Designing a minibinder against Leptospira 4a-hydroxytetrahydrobiopterin dehydratase

Target, 4a-hydroxytetrahydrobiopterin dehydratase from Leptospira: MNPDWKLEEVKPMKNPLLLTKEELNLFLASFPNWKLERRAQDGIEILTRSYQFTTFIQAFGYLSKIGLLSEKLDHHAEIYNLYGLVKLTVFTHTTKNLTHLDRLFAYQAELLL

Starting binder: DEEEVEIEEDEDGNISITVYLDKNGNIFTIYIRGPPDAGELVIAFVKFILSLYRRRYDRRRRRR

In silico complex, binder last:
Amino acid sequence: MNPDWKLEEVKPMKNPLLLTKEELNLFLASFPNWKLERRAQDGIEILTRSYQFTTFIQAFGYLSKIGLLSEKLDHHAEIYNLYGLVKLTVFTHTTKNLTHLDRLFAYQAELLL
Amino acid sequence: DEEEVEIEEDEDGNISITVYLDKNGNIFTIYIRGPPDAGELVIAFVKFILSLYRRRYDRRRRRR
């Protein structure tokens, strides 16, 4: 059963709780185009999502929404954009493991596609 | 909290923008590469987003 993520407030979390393995697996099952990885250079757990837009303008329109989402949540993804290609990388550096703020960001970013 | 913006233009006018955001000792990288006719728009948007980031940061500092 998916939680009611659509009812979740879109606002900053000052001390976001870590995701449990069950919560993380539920998100990945619900949104299978997001990938879970652990960065080798610093051991930080990350969520990544790539999307190929037809045009740069479409990709930039999406990035504009991501920029505003980032400011609204006070939480920022790393962005790689190459013309129509967009890759988002979401993580919480201070906890090193993924938090509910990362999942909230990823959920909202998926809805903004 | 600091930011650094690098803007490069190639011979064909394509624009590359790299933004480094330092938030609590964490460096977040934004990289955007697009065609020549979008360059001014991309730069304006990056400046706008950075202005929002700067304003939220300043508000927090004043409350302390």
């Amino acid at each position: 059963m998916n939680p009611d993520w659509k009812l979740e407030e879109v606002k900053p979390m000052k001390n976001p709780l870590l995701l449990t393995k069950e919560e993380l697996n539920l998100f990945l099952a619900s949104f299978p185009n997001w990938k879970l990885e652990r960065r080798a250079q610093d051991g930080i757990e990350i969520l990544t999502r790539s999307y190929q837009f037809t045009t740069f303008i479409q990709a930039f329109g999406y990035l504009s929404k991501i920029g505003l989402l980032s400011e609204k949540l006070d939480h920022h993804a790393e962005i790689y954009n190459l013309y129509g290609l967009v890759k988002l990388t979401v993580f919480t550096h201070t906890t090193k493991n993924l938090t509910h703020l990362d999942r909230l960001f990823a959920y909202q970013a998926e809805l903004l596609l | 909290d600091e930011e650094e913006v690098e803007i490069e233009e190639d011979e064909d006018g394509n624009i590359s923008i790299t933004v480094y955001l330092d938030k609590n000792g964490n460096i977040f990288t934004i990289y955007i590469r697009g065609p020549p006719d979008a360059g001014e728009l991309v730069i304006a948007f990056v400046k706008f987003i950075l202005s929002l980031y700067r304003r939220r940061y300043d508000r927090r500092r004043r409350r302390r």

All structures and binding outcomes described here are computational predictions, not measurements.

Trial 1. The substitutions are F28N/F48I. Binder F28, on the third strand, rests against target H76, E78 and F91, while binder F48, on the helix, only grazes target L68. The pair is expected to reduce affinity sharply, and the starting design stays. The variant has no reliable predicted placement on the target. A small, polar asparagine would cover much less surface than the phenyl ring, which makes F28N a plausible cause, but the two substitutions are not separated here.

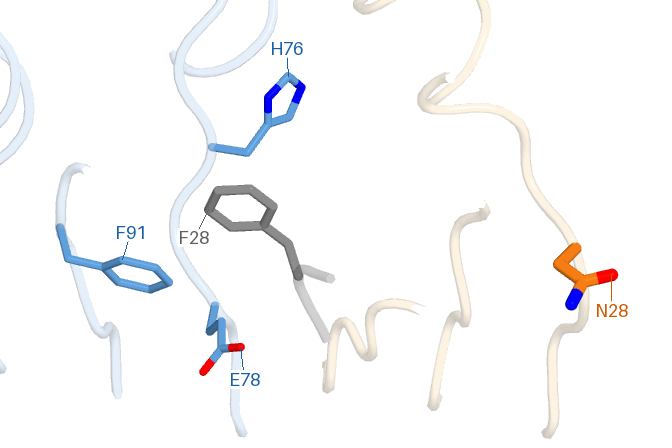
F28N overlaid on the earlier design's pose near target H76, E78 and F91, with the old side chain gray, the new one orange and target residues blue. In every panel, a dashed line is a polar contact in that particular model; only those that persist from model to model count as bonds in the text.

Trial 2. Three positions change in R33H/A38F/Y53F. Binder R33 pairs its backbone with target N81 and Y83 and lies against L82 and Y83. Binder A38, in the loop before the helix, touches target F56, and the helix residue Y53 skims target E71 and H76. The variant scores above the starting design and becomes the best design so far. H33 keeps the backbone pairing and adds a hydrogen bond to target Y83, F38 reaches target I57 as well as F56, and F53 settles against target E71 and H76. Elsewhere, binder F28 gains contact with target H93, while binder N26 loses its hydrogen bond to that residue, and binder I32 and I49 draw away from target N81 and G67, respectively. Broader nonpolar coverage and the added hydrogen bond could both help, so no single substitution gets the credit.

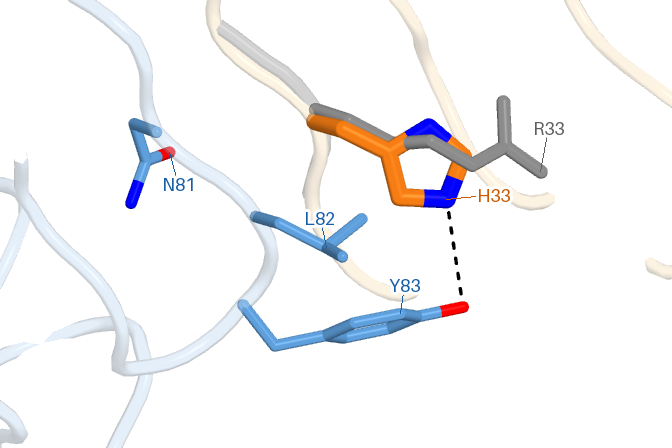
R33H with target N81, L82 and Y83.

Trial 3. F45I alters a binder helix residue that lies against target F60 and S64. It scores far below the best design so far and is dropped. No dependable complex is predicted. Isoleucine is also hydrophobic, so the likely problem is shape: it is shorter than phenylalanine, lacks a flat face to set against target F60, and branches close to the backbone, which is less comfortable in a helix.

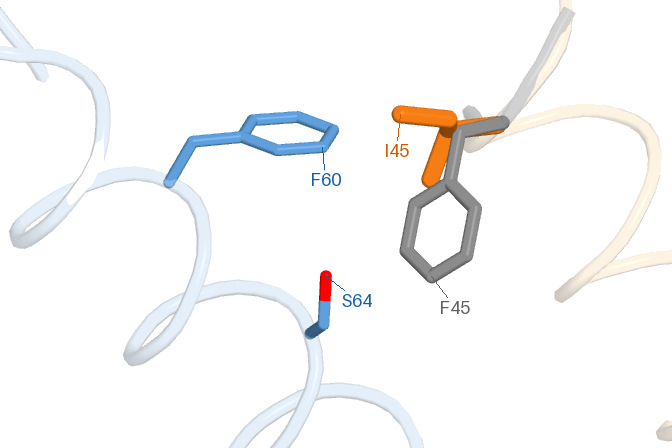
F45I with target F60 and S64.

Trial 4. H33K replaces the binder histidine that pairs through its backbone with target N81 and Y83, contacts L82, and makes a further hydrogen bond to Y83. A large reduction in affinity is expected, so H33 stays. The variant's position on the target is uncertain. Positive charge alone is an unlikely explanation, because the starting design binds with arginine here in the model. Histidine and arginine both carry flat groups that can lie against a neighbor such as tyrosine, and lysine's lack of one may matter.

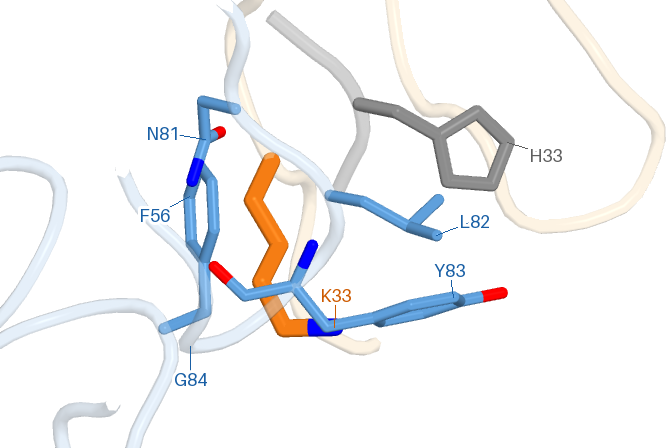
H33K overlaid on the earlier design's pose, with target F56, N81, L82, Y83 and G84.

Trial 5. N26W/I27L changes neighbors at the beginning of the binder's third strand. N26 touches target H93, and I27 makes only glancing contact with target E78 and H93. This variant scores far below the best design so far, and neither substitution is kept. The prediction yields no trustworthy binding arrangement. Tryptophan may be too bulky for this spot, or leucine may support the strand less well than isoleucine, whose branching near the backbone suits an extended chain.

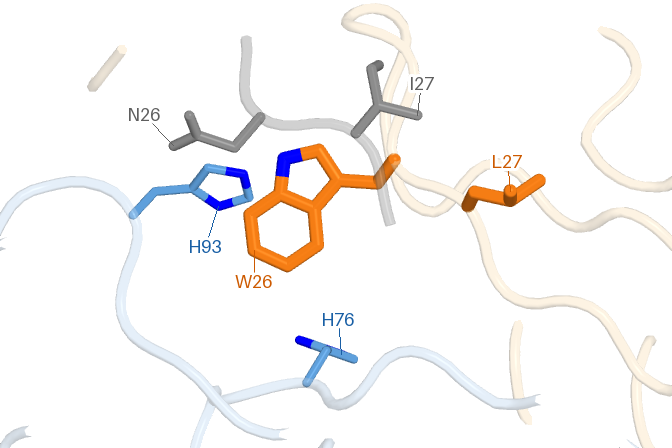
N26W/I27L overlaid on the earlier design's pose, with target H76 and H93.

Trial 6. F28I acts on the binder ring that now touches target H76, E78, F91 and H93. The substitution is expected to reduce affinity greatly and is set aside. No convincing complex emerges. Unlike trial 1, this trial isolates position 28 and keeps it nonpolar. Hydrophobicity alone therefore seems insufficient, and the reach and flat surface of the ring are probably what suit this largely aromatic patch.

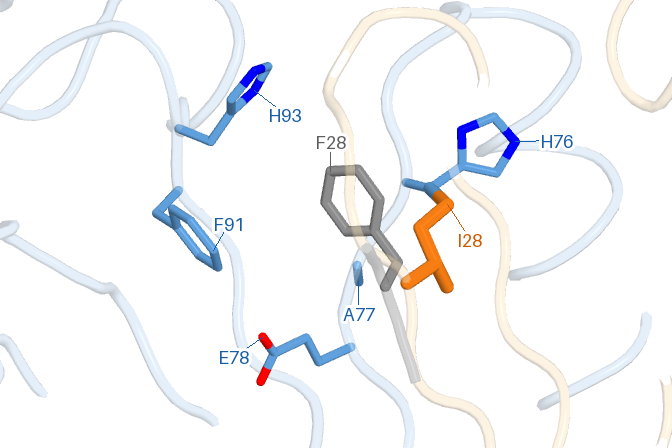
F28I with target H76, A77, E78, F91 and H93.

Trial 7. In I30L/R59A, the binder strand residue I30 sits against target I79, whereas R59, late in the helix, has no lasting contact with the target. Together the substitutions are expected to enhance affinity, and the variant becomes the best design so far. L30 still meets target I79, and A59 remains out of contact. Binder T29 now touches target E78, and binder I32 reaches target F60 and N81. Meanwhile binder K23 loses its salt bridge to target D74, and binder N26 and F28 lose contact with target H93 and E78, respectively. Leucine may seat the strand a little differently, and alanine may steady the helix by thinning a crowded run of positive charges, but their contributions cannot be told apart.

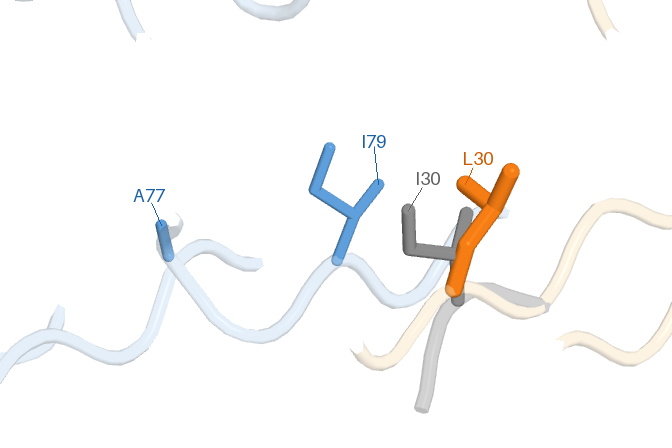
I30L with target A77 and I79.

Trial 8. N14D changes a residue on the binder's second strand. Its amide makes a hydrogen bond to target Y83 in the starting design but by now only brushes that residue. The variant scores above the best design so far and takes its place. D14 forms a hydrogen bond to Y83 and also rests against it. Aspartate is nearly the same size as asparagine, and its charged carboxylate is a stronger acceptor for a tyrosine hydroxyl, which probably explains the gain.

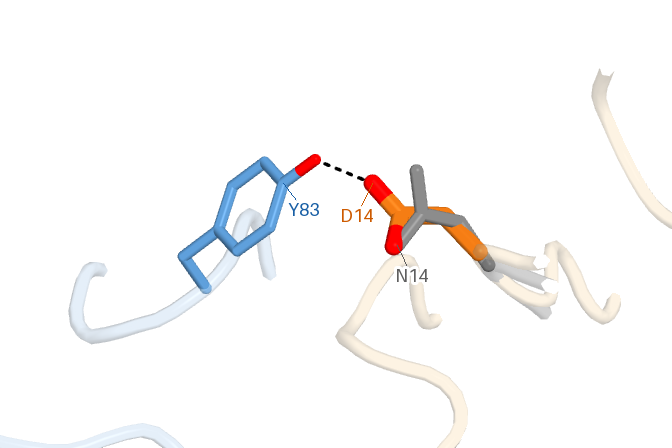
N14D with target Y83.

Trial 9. I49R puts a long, charged side chain on the binder helix, where isoleucine has only faint contact with target G67, L68 and E71. Affinity is expected to fall steeply, and I49 is retained. The model cannot place the variant with confidence. Arginine might seem a natural partner for target E71, but a nearby opposite charge does not guarantee a salt bridge. The weak original contacts do not explain so large a drop in this particular binder.

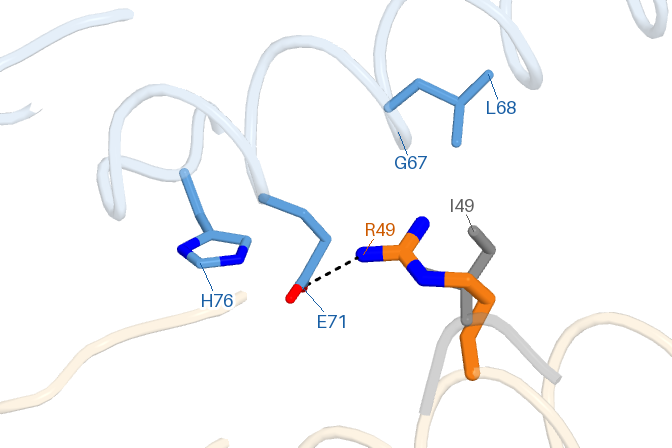
I49R with target G67, L68, E71 and H76.

Trial 10. F28I is tried in the updated binder, where the ring's only clear target partner is H76. It scores far below the best design so far, and phenylalanine stays. As in trial 6, there is no reliable bound arrangement. The ring thus seems to matter even when it touches less of the target, perhaps because the H76 contact is valuable or because it also supports the binder's own fold.

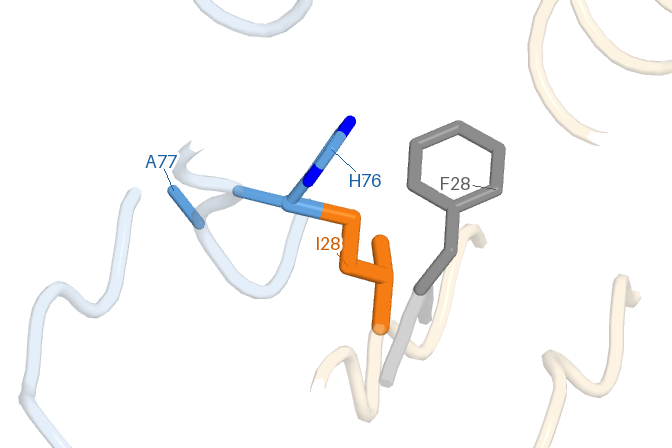
F28I with target H76 and A77.

Trial 11. I27T changes a binder strand residue that now leans on target H93. The substitution is expected to reduce affinity, though less drastically than F28I, and is not adopted. T27 loses the H93 contact and only grazes target H76. Threonine keeps the branching that suits a strand but is smaller and more polar, so the loss of nonpolar surface against the histidine is the likely cost.

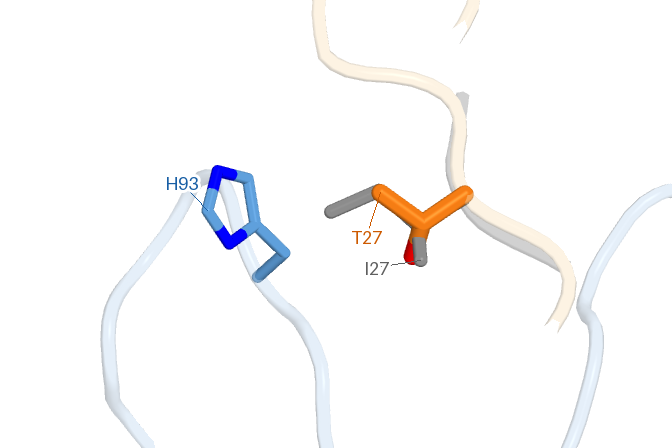
I27T with target H93.

Trial 12. L30F/P35Q alters binder L30, which contacts target I79, and binder P35, a loop residue nestled against target F56 and Y83. The pair scores far below the best design so far and is discarded. No well-defined complex is predicted. Phenylalanine could crowd the space beside I79, while glutamine gives up both the rigidity of proline and its nonpolar ring between the target's aromatics. Either change could be responsible.

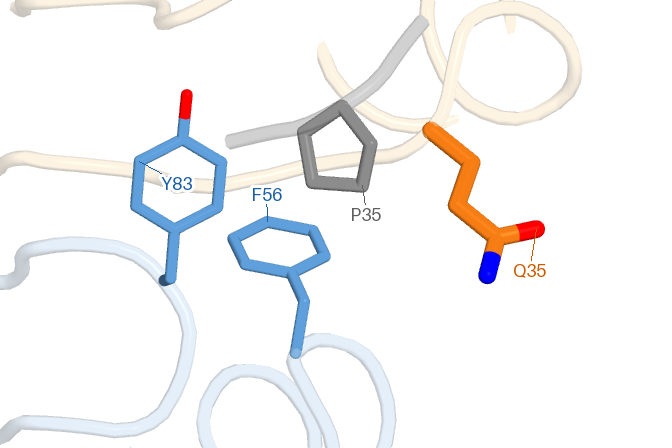
P35Q overlaid on the earlier design's pose, with target F56 and Y83.

Trial 13. L30K changes only the binder leucine next to target I79. A severe reduction in affinity is expected, so L30 remains. The variant finds no dependable position on the target. Both isoleucine and leucine are accommodated here, which suggests a site suited to a medium-sized nonpolar group. Lysine would bring a charge against a hydrophobic partner that cannot compensate for the water it must shed.

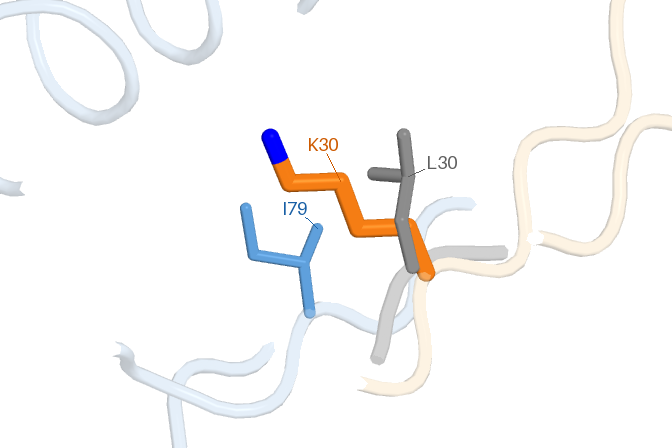
L30K with target I79.

Trial 14. The substitutions are Y31R/I49G. Binder Y31 makes backbone hydrogen bonds with target I79 and N81 and sets its ring against Y80, while binder I49 lightly touches target G67, L68 and E71. The variant scores far below the best design so far and is not carried forward. Its binding mode is unresolved. Arginine could in principle keep the backbone bonds but would lose the ring-to-ring contact, and flexible glycine tends to weaken a helix. The damage may come from either or both.

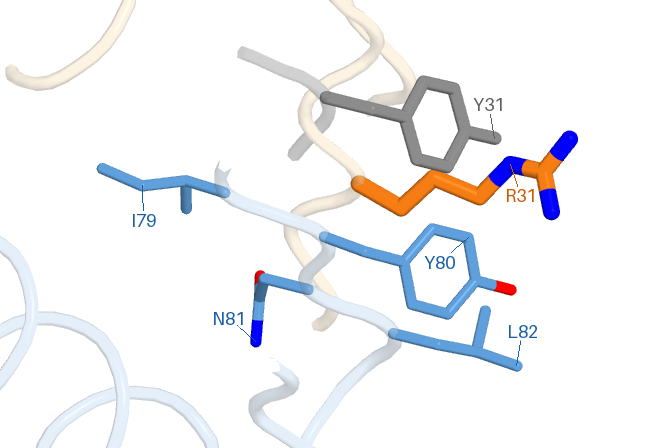
Y31R overlaid on the earlier design's pose, with target I79, Y80, N81 and L82.

Trial 15. I27L/F45L/R60Q spans the binder's strand and helix. I27 contacts target H93, F45 contacts target F60 and S64, and R60 forms a salt bridge with target D74. The combination is expected to reduce affinity substantially and is rejected. No credible complex is obtained. Losing the ring at position 45 fits the result of trial 3, but glutamine also removes the charge that pairs with D74, and I27L has not been tried alone, so the cause stays open.

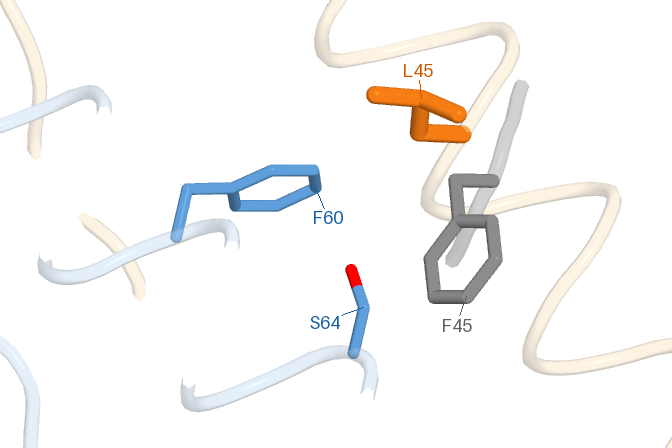
F45L with target F60 and S64.

Trial 16. In K23Y/G34A/I49R, binder K23 has no persistent target partner, G34 at the end of the third strand skims target F56 and Y83, and I49 is only loosely near target G67, L68 and E71. The variant scores above the best design so far and replaces it, with all three substitutions carried forward. Y23 stays clear of the target, A34 touches target F56, and R49 lies against target G67 with no salt bridge. Binder F38 also makes firmer contact with F56, while binder I32 loses contact with target F60. Alanine's methyl group may improve the fit around F56, and glycine's lack of a side chain at target position 67 may leave room for arginine. Since I49R alone scores far lower in trial 9, its effect evidently depends on one or both companions, although the contacts do not show how.

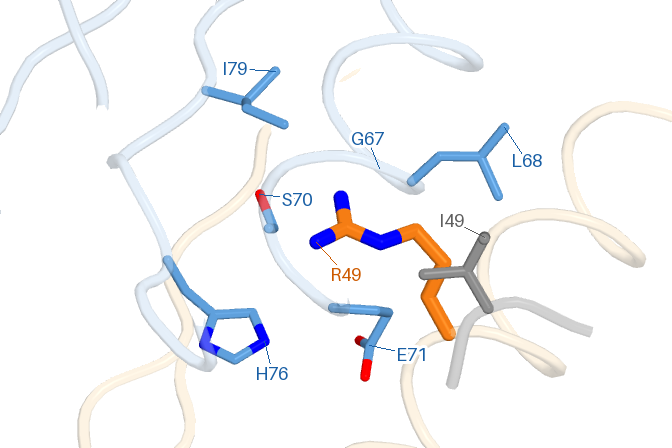
I49R with target G67, L68, S70, E71, H76 and I79.

Trial 17. T18S/R60K changes binder T18, a second-strand residue with no regular target contact, and binder R60, which forms a salt bridge with target D74. The variant scores about level with the best design so far, which stays as it is. S18 remains away from the target, and K60 preserves the salt bridge. A positive charge within reach of D74 appears to be enough, whether arginine or lysine supplies it.

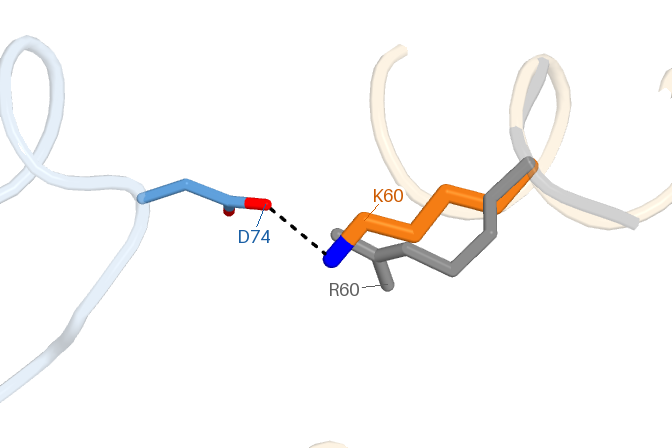
R60K with target D74.

The best design overall comes from trial 16 and carries N14D/K23Y/I30L/R33H/G34A/A38F/I49R/Y53F/R59A. It scores far above the starting design, and its interface is predicted with confidence.

Final binder: DEEEVEIEEDEDGDISITVYLDYNGNIFTLYIHAPPDFGELVIAFVKFRLSLFRRRYDARRRRR

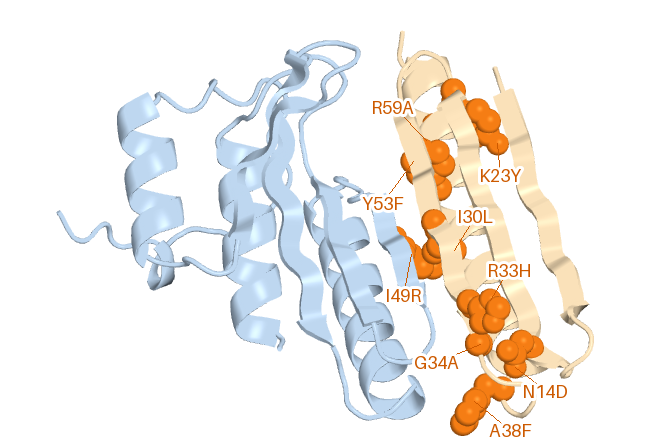
The whole final complex, with the target pale blue, the binder pale orange and side chains that differ from the start as orange spheres.

The predictions favor a binder that pairs a strand with the target's strand and covers the neighboring target helix. Binder T29, Y31 and H33 make the backbone hydrogen bonds to target I79, N81 and Y83. Along this binder strand, the favored side chains are isoleucine at 27 against target H93, phenylalanine at 28 against target H76, a medium-sized aliphatic residue at 30 against target I79, and a flat group such as histidine at 33 beside target Y83. Binder Y31 covers target Y80, though its ring is never tested alone. An aspartate at binder position 14 is favored as a hydrogen-bond partner for target Y83.

The hydrophobic patch formed by target F56, I57, F60 and L63 is covered by nonpolar binder residues I32, A34, P35, F38, V42 and F45, with the clearest evidence for the ring at 45. Farther along the binder helix, L52 and F53 meet target E71 and H76, respectively. Positive side chains suit the acidic edge: binder R56 forms salt bridges with target E71 and D74, and either arginine or lysine at binder position 60 pairs with D74.

The predictions argue against replacing the binder's rings at 28 or 45 with isoleucine, placing lysine at 30 or 33, or putting the smaller, polar threonine at 27. They support arginine at 49 only in the company of Y23 and A34, so that substitution should not be transferred on its own.